Single substitutions in a minibinder designed against RsbS

The starting design was a helical minibinder of 63 residues that had no reliably predicted position on its target, the RsbT antagonist protein RsbS from Eubacteriales. All structures and outcomes described here came from computation, and none was measured.

Target sequence, which may represent one domain of the protein: MDKTSLLKIGKVLILSIEGEVNDFSVVSMQDMLLKEVRNTSTRGVILNIARLEIVDSYMARVLSDTARMIRLMGGITILVGVNPMIALTMVDMGLDIKEVKTALNLDAALELLTGLTTLGRYSEESL

Starting binder sequence: MKLSKEEKEELRQLMIELAEDAFAKFDEEAKNSKSPAEVDFGFNPEFVKLFDTLRAIKKLIDQ

Folding the sequences together gives this model.
């Protein structure tokens, strides 16, 4: 049984990952998320990993690659739920934190993305 | 200049302690105040400083 949920709110996708996630599951989640971003007007993605106790180097790479792919598609990705062990894994792998935005909690991430996507929408509309 | 195995382990423990201490402070700020999230649009510059510090220590260990 997968413990992944995908919720769409306006132009924001929220992917919540729970429980134990194996290598196949994380690639499947990436494919599902990227397909949704490609097929909709998604402007922001929140990767909510707050319920994961362990993130290994493979998952961290997949999550980082996913964020980079979304940025190349014109979107913004925010990672929610980084803890000390995840931060150390990112450092050990040489991942650049400047390429992955983070927020302390889901409310902060939603507020940030709502403001950012609203600013983009306003610039296209006549103000 | 050259770090012993014991010194590298001490630095690794320092990295763990710094990360744990920083996240404890982040959690306290989130519980007691809305200021960092409201002012910084949900991005915390102290988070960037933590990673820069950890990366610098990691480079010392890897020499």
């Amino acid at each position: 049984m997968d413990k992944t949920s995908l919720l769409k709110i306006g132009k924001v996708l929220i992917l919540s990952i729970e429980g134990e996630v194996n290598d196949f599951s994380v690639v499947s989640m990436q494919d599902m998320l990227l397909k949704e971003v490609r097929n909709t007007s998604t402007r922001g993605v929140i990767l909510n990993i707050a319920r994961l106790e362990i993130v290994d180097s493979y998952m961290a790479r997949v999550l980082s690659d996913t964020a980079r792919m979304i940025r190349l598609m014109g979107g913004i990705t925010i990672l929610v739920g980084v803890n000390p062990m995840i931060a150390l894994t990112m450092v050990d792998m040489g991942l650049d934190i400047k390429e992955v935005k983070t927020a302390l909690n889901l409310d902060a991430a939603l507020e940030l993305l709502t403001g950012l996507t609203t600013l983009g929408r306003y610039s296209e509309e006549s103000l | 200049m050259k770090l012993s195995k014991e010194e590298k382990e001490e630095l690794r423990q320092l990295m763990i302690e710094l990360a744990e201490d920083a996240f404890a402070k982040f959690d306290e700020e989130a519980k007691n105040s809305k200021s960092p999230a409201e002012v910084d649009f949900g991005f915390n510059p102290e988070f960037v400083k933590l990673f820069d510090t950890l990366r610098a220590i990691k480079k010392l260990i890897d020499q």

Each step introduced one substitution into the best design so far, called the template, and compared the variant with it. Substitutions always refer to the binder.

In step 1, P36L left performance in silico about level with the template. The substitution exchanged a rigid proline in the binder's second helix for a larger, more flexible hydrophobic residue. Neither version could be placed on the target with confidence, so there were no dependable contacts to compare, and proline was retained.

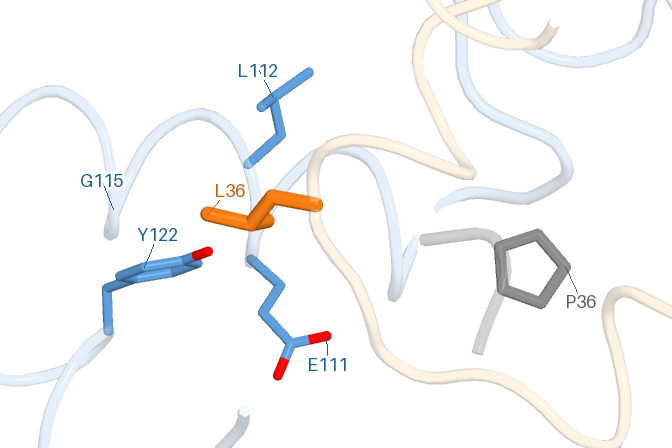
P36L near target Glu111 and Leu112, with the old binder laid onto the new pose, the old side chain in gray, the new one in orange and target residues in blue. Only one of the repeated predictions is pictured each time, with dashes for its possible hydrogen bonds; the text counts only contacts that most of the models share.

Step 2 tested F23K, which neither outperformed nor underperformed the template in silico. Replacing an aromatic ring in the first helix with a positively charged chain was a considerable chemical change, but the binding mode was uncertain both before and after it. The lysine was not carried forward.

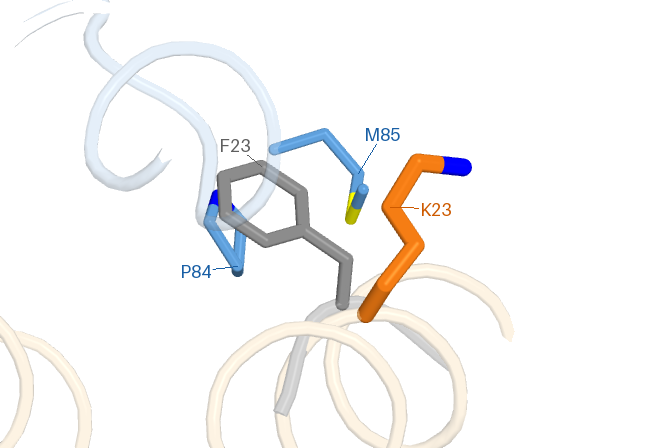
F23K beside target Pro84 and Met85, with the old binder superimposed on the new pose.

A30T, in step 3, made no appreciable difference in silico. Threonine added a hydroxyl group and a branched side chain to the first helix without giving the binder a defined place on the target. The template stayed as it was.

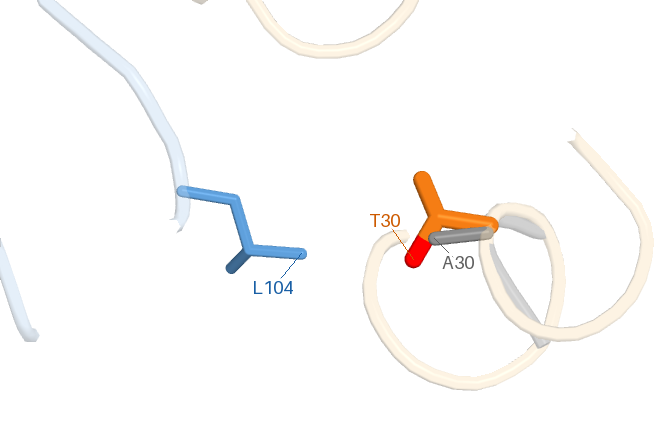
A30T and target Leu104, with the old binder overlaid on the new pose.

With I16V in step 4, the variant roughly matched the template in silico. This first-helix position remained branched and hydrophobic while losing one methylene group. The modelled complex was still too uncertain to interpret, and isoleucine was kept.

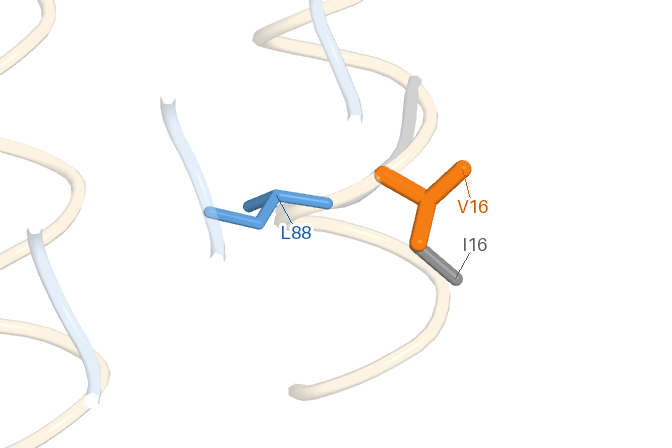
The I16V site alongside target Leu88.

Step 5 introduced F23T, and the variant underperformed the template in silico. A small polar residue took the place of the first-helix phenylalanine. Branching close to the backbone makes threonine a poorer helix former than the lysine tolerated earlier, which may have mattered, but neither model offered trustworthy contacts to explain the result. Phenylalanine remained.

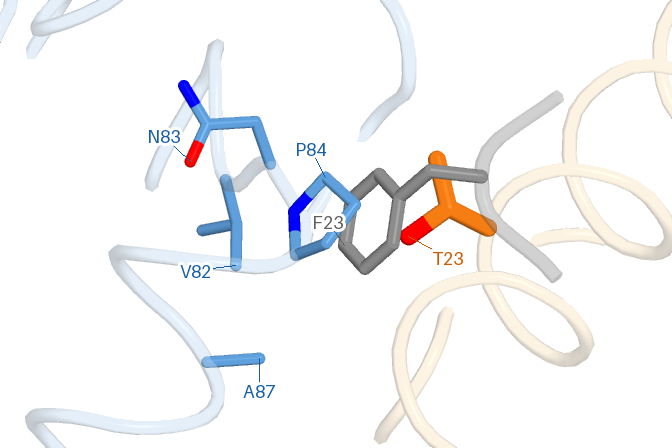
F23T with target Val82, Asn83, Pro84 and Ala87.

In step 6, N44Q outperformed the template in silico. With asparagine at this second-helix position, the binder had lacked a settled orientation. With glutamine it acquired one, in which binder Gln44 hydrogen-bonded to target Thr102, including its backbone. Both side chains end in an amide, so the extra methylene probably supplied the reach needed to meet these polar groups. The N44Q variant became the template.

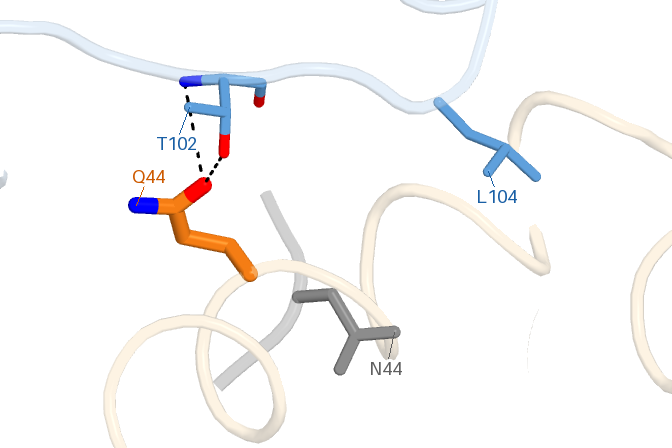
N44Q next to target Thr102 and Leu104.

F47W, in step 7, underperformed the new template in silico. Binder Phe47, in the second helix, had rested against target Val82, Ile97 and Thr102, whereas the tryptophan variant could not be positioned reliably. Aromatic character was preserved, which suggested that the larger indole ring fitted this site poorly. The substitution was discarded.

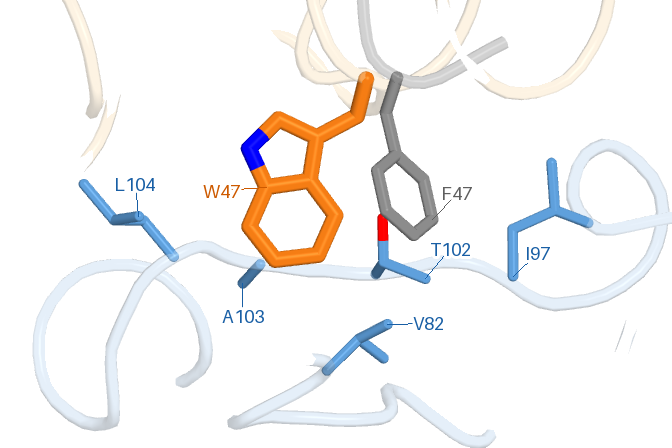
F47W among target Val82, Ile97, Thr102, Ala103 and Leu104.

Step 8 tested L54D, which underperformed in silico by a wide margin. In the template, Leu54 of the binder's second helix lay against target Leu88 and Val91. With aspartate, the binding mode became uncertain. A short, charged side chain is costly to remove from water, and these hydrophobic partners would presumably have offered nothing in return. Leucine was retained.

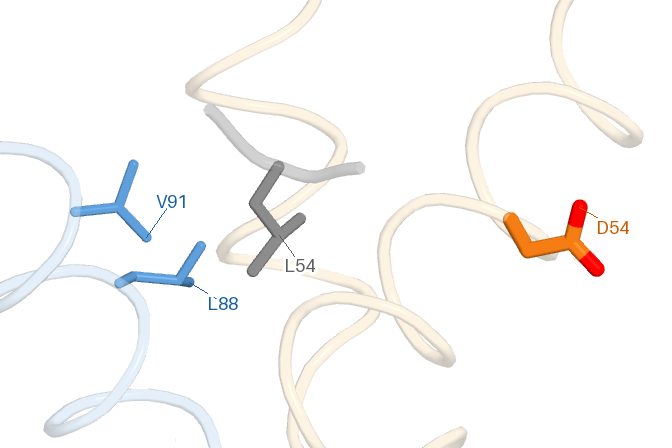
L54D facing target Leu88 and Val91, with the variant laid onto the earlier design's pose.

The K58Y variant of step 9 fell far below the template in silico. Binder Lys58, one turn further along the second helix, had touched target Val91 and Asp92, while no dependable contacts could be assigned to tyrosine. Lysine may have suited this boundary by offering an aliphatic stem to the valine and a positive charge near the aspartate, although no salt bridge was identified. The template was unchanged.

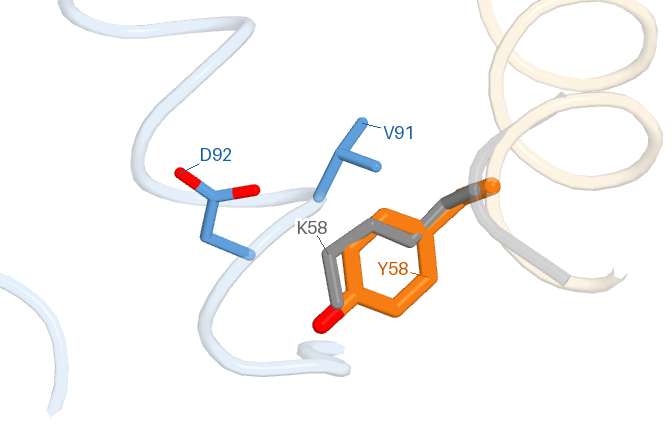
K58Y near target Val91 and Asp92, with the variant superimposed on the earlier design's pose.

In step 10, L54H greatly underperformed the template in silico and was set aside. The contacts of binder Leu54 with target Leu88 and Val91 gave way to a poorly defined complex. Histidine is usually neutral, so negative charge was unlikely to be the only difficulty at this position. Its flat, polar ring probably made a poor substitute for an aliphatic side chain.

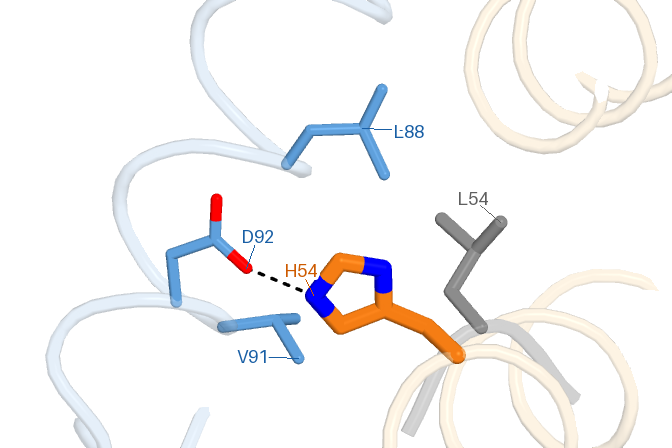
L54H with target Leu88, Val91 and Asp92.

Step 11 made the substitution F23P, which also underperformed heavily in silico. In this template, binder Phe23 lay across target Val82, Asn83, Pro84 and Ala87, but the proline variant had no clear placement. Proline removed the broad aromatic surface and, lacking a backbone amide hydrogen, may also have distorted the first helix. The two effects could not be separated, and the variant was dropped.

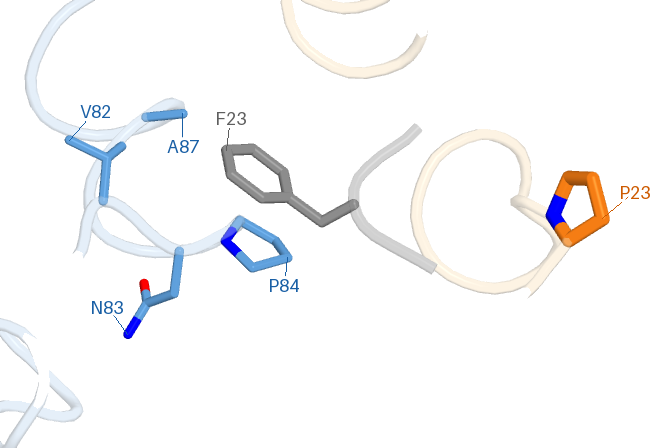
F23P beside target Val82, Asn83, Pro84 and Ala87, with the variant overlaid on the earlier design's pose.

A19G, in step 12, produced a large decline in silico. The methyl group of binder Ala19, in the first helix, had fitted against target Pro84 and Leu88, and without it the binder's position was no longer predicted with confidence. Glycine probably cost both a close contact and some helical stability, and alanine was kept.

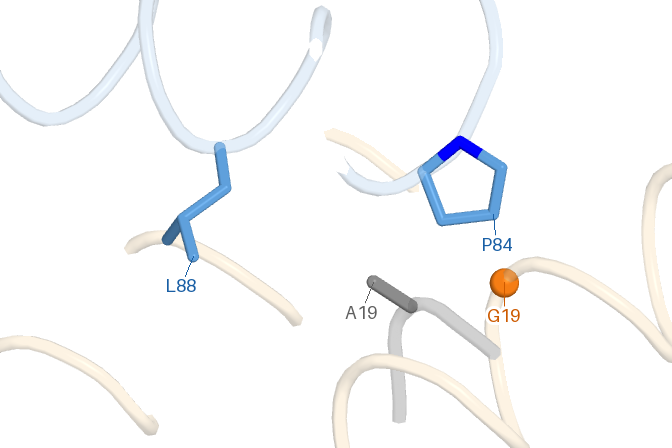
The A19G site with target Pro84 and Leu88.

In step 13, the R55K variant outperformed the template in silico. Binder Arg55, in the second helix, had only grazed target Val91 and Leu95, whereas lysine settled against that valine. Because the positive charge was conserved, the gain more likely came from shape, with the slimmer lysine fitting this hydrophobic surface better than a chain ending in a broad guanidinium group. The template now carried N44Q and R55K.

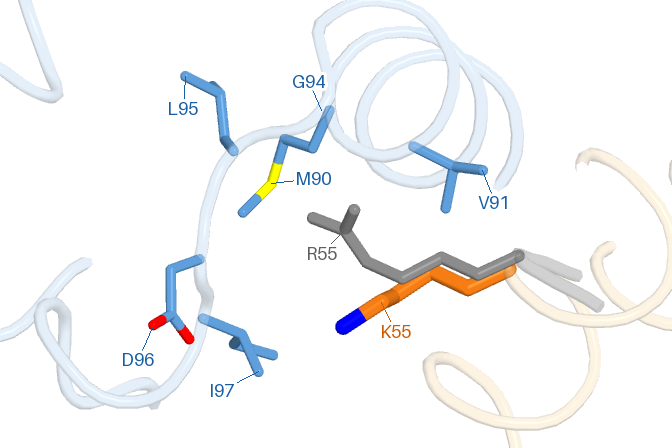
R55K near target Met90, Val91, Leu95 and Ile97.

Step 14 tested L54F, which strongly underperformed this template in silico and was not adopted. Where binder Leu54 had met target Leu88 and Val91, phenylalanine left no reliable interface. Hydrophobicity alone was therefore insufficient. Taken with the aspartate and histidine variants, the result suggested that the site depended on the size and shape of leucine as well.

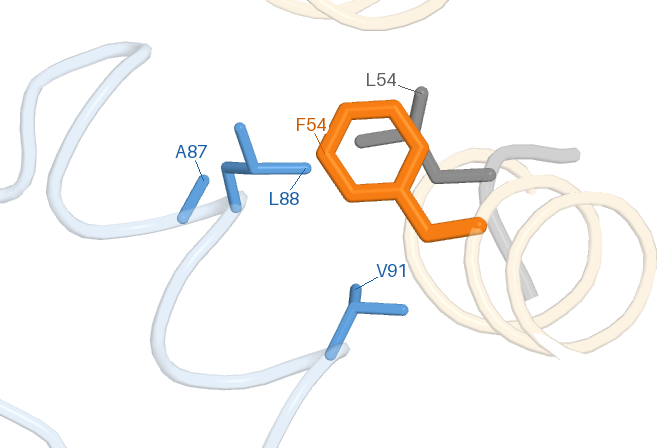
L54F opposite target Ala87, Leu88 and Val91.

Q44N, in step 15, restored the starting residue and underperformed the template severely in silico. Binder Gln44 had been hydrogen-bonded to target Thr102, and shortening it returned the complex to an uncertain state, even with R55K present. This supported the inference that the amide needed the longer side chain to reach its partner. Glutamine stayed.

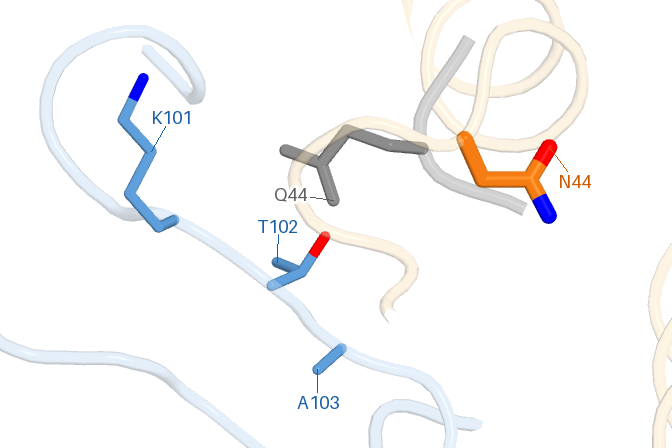
Q44N by target Lys101, Thr102 and Ala103, with the variant laid onto the earlier design's pose.

With M15V in step 16, performance in silico dropped far below that of the template. Binder Met15, in the first helix, had leaned on target Leu88, and the valine variant had no well-defined binding mode. Valine may have been too short to span the same distance, and it is also less favorable in a helix. Methionine was retained.

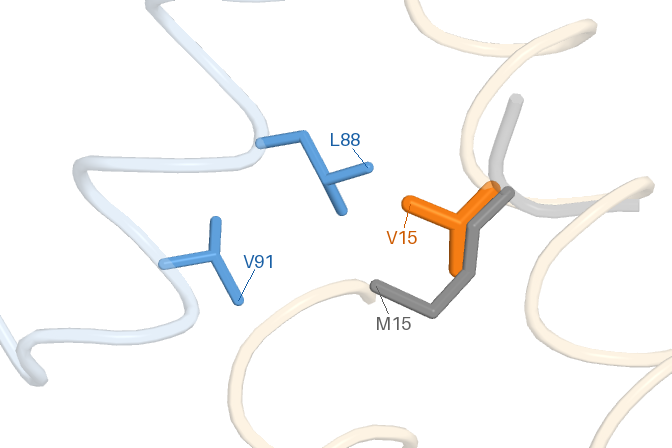
M15V alongside target Leu88 and Val91.

Step 17 introduced A19H, which underperformed in silico by a large margin. The fit of binder Ala19 against target Pro84 and Leu88 was replaced by an unresolved arrangement, plausibly because the imidazole ring was too bulky or too polar for the space. Since glycine had also fared badly, the position appeared to favor a small side chain over either a large one or none. Alanine remained.

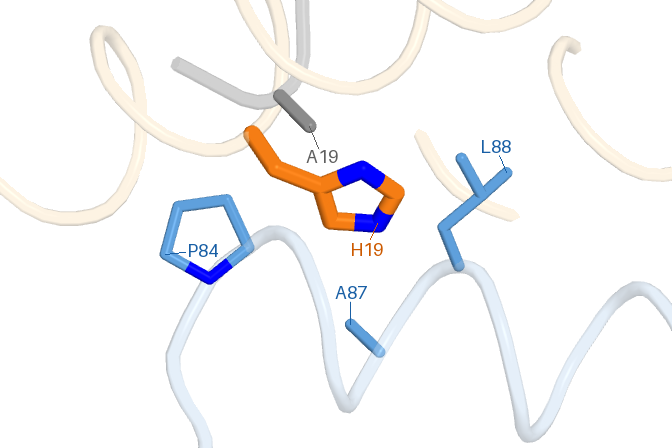
A19H with target Pro84, Ala87 and Leu88.

In step 18, F51G greatly underperformed the template in silico and was rejected. The ring of binder Phe51 had covered a hydrophobic patch formed by target Met90, Val91 and Ile97, and the glycine variant could not be placed dependably. Removing the whole side chain probably left a gap in the interface and may have loosened the second helix.

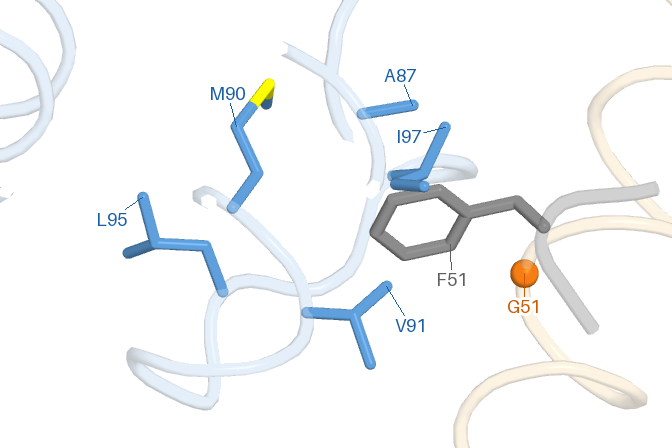
F51G among target Ala87, Met90, Val91, Leu95 and Ile97.

D40N, in step 19, outperformed the template in silico by a wide margin and was kept. Binder Asp40, in the second helix, had made only glancing contact with target Thr102, Ala103, Ala108 and Leu112. Asparagine sat against target Ala108 and hydrogen-bonded to its backbone. The two side chains are similar in size, but the amide is neutral and can donate a hydrogen bond, which probably suited this largely nonpolar site better than a carboxylate. Elsewhere, binder Val48 gained a contact with target Ile97 while binder Phe47 lost one, so an adjustment of the wider interface may have contributed.

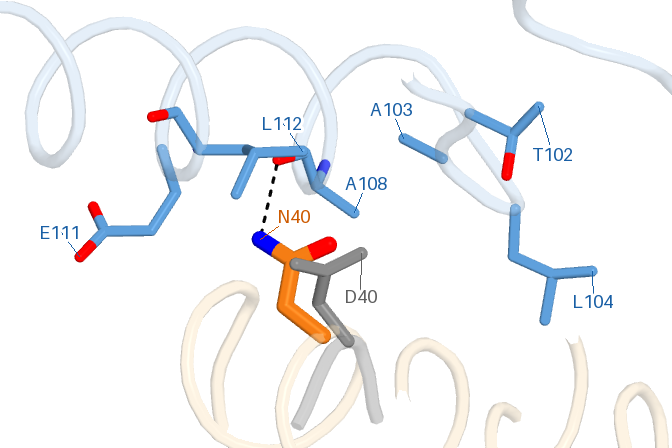
D40N near target Thr102, Ala103, Ala108 and Leu112.

The best design overall combined D40N, N44Q and R55K. It far outperformed the starting design in silico, and its interface was predicted with confidence.

Final binder sequence: MKLSKEEKEELRQLMIELAEDAFAKFDEEAKNSKSPAEVNFGFQPEFVKLFDTLKAIKKLIDQ

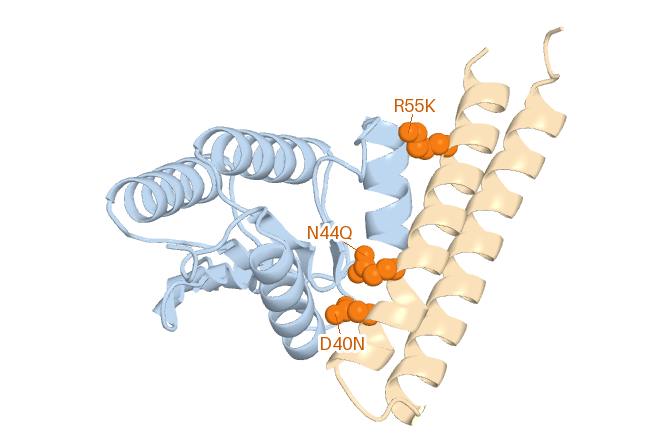
The whole final complex, with the target in pale blue, the binder in pale orange and the side chains changed by D40N, N44Q and R55K as orange spheres.

Overall, the predictions favored a binder that covered the target's hydrophobic surface with closely fitted side chains from two helices. On the binder's first helix, Met15 and Ile16 met target Leu88, Ala19 met target Pro84, and Phe23 spanned target Val82 to Pro84 and Leu104. On its second helix, Phe47 lay against target Val82 and Thr102, Phe51 against target Met90, Val91, Leu95 and Ile97, and Leu54 against target Leu88 and Val91. Among the residues compared, the preferences were for a long, flexible hydrophobic chain at binder position 15, alanine at 19, phenylalanine at 23, 47 and 51, and leucine at 54.

Around this core, the predictions favored neutral amides able to reach the target backbone, with binder Asn40 at target Ala108 and binder Gln44 at target Thr102. Lysine was preferred at binder positions 55 and 58, beside target Val91. Binder Arg12 also formed a modelled salt bridge with target Asp92, although its contribution was never tested. The neutral results at binder positions 16, 23, 30 and 36 came before the binder had a defined placement, so they did not establish that those positions could vary freely in the final design.

The changes to avoid, according to the predictions, were glycine or proline at the helical contact positions 19, 23 and 51 of the binder, shorter side chains at 15 and 44, and bulkier rings at 19, 47, 54 and 58. Aspartate was also disfavored at 40 and 54, where it faced largely nonpolar parts of the target. Every predicted gain came from a conservative substitution that adjusted the reach, shape or charge of a polar residue and left the hydrophobic side chains in place.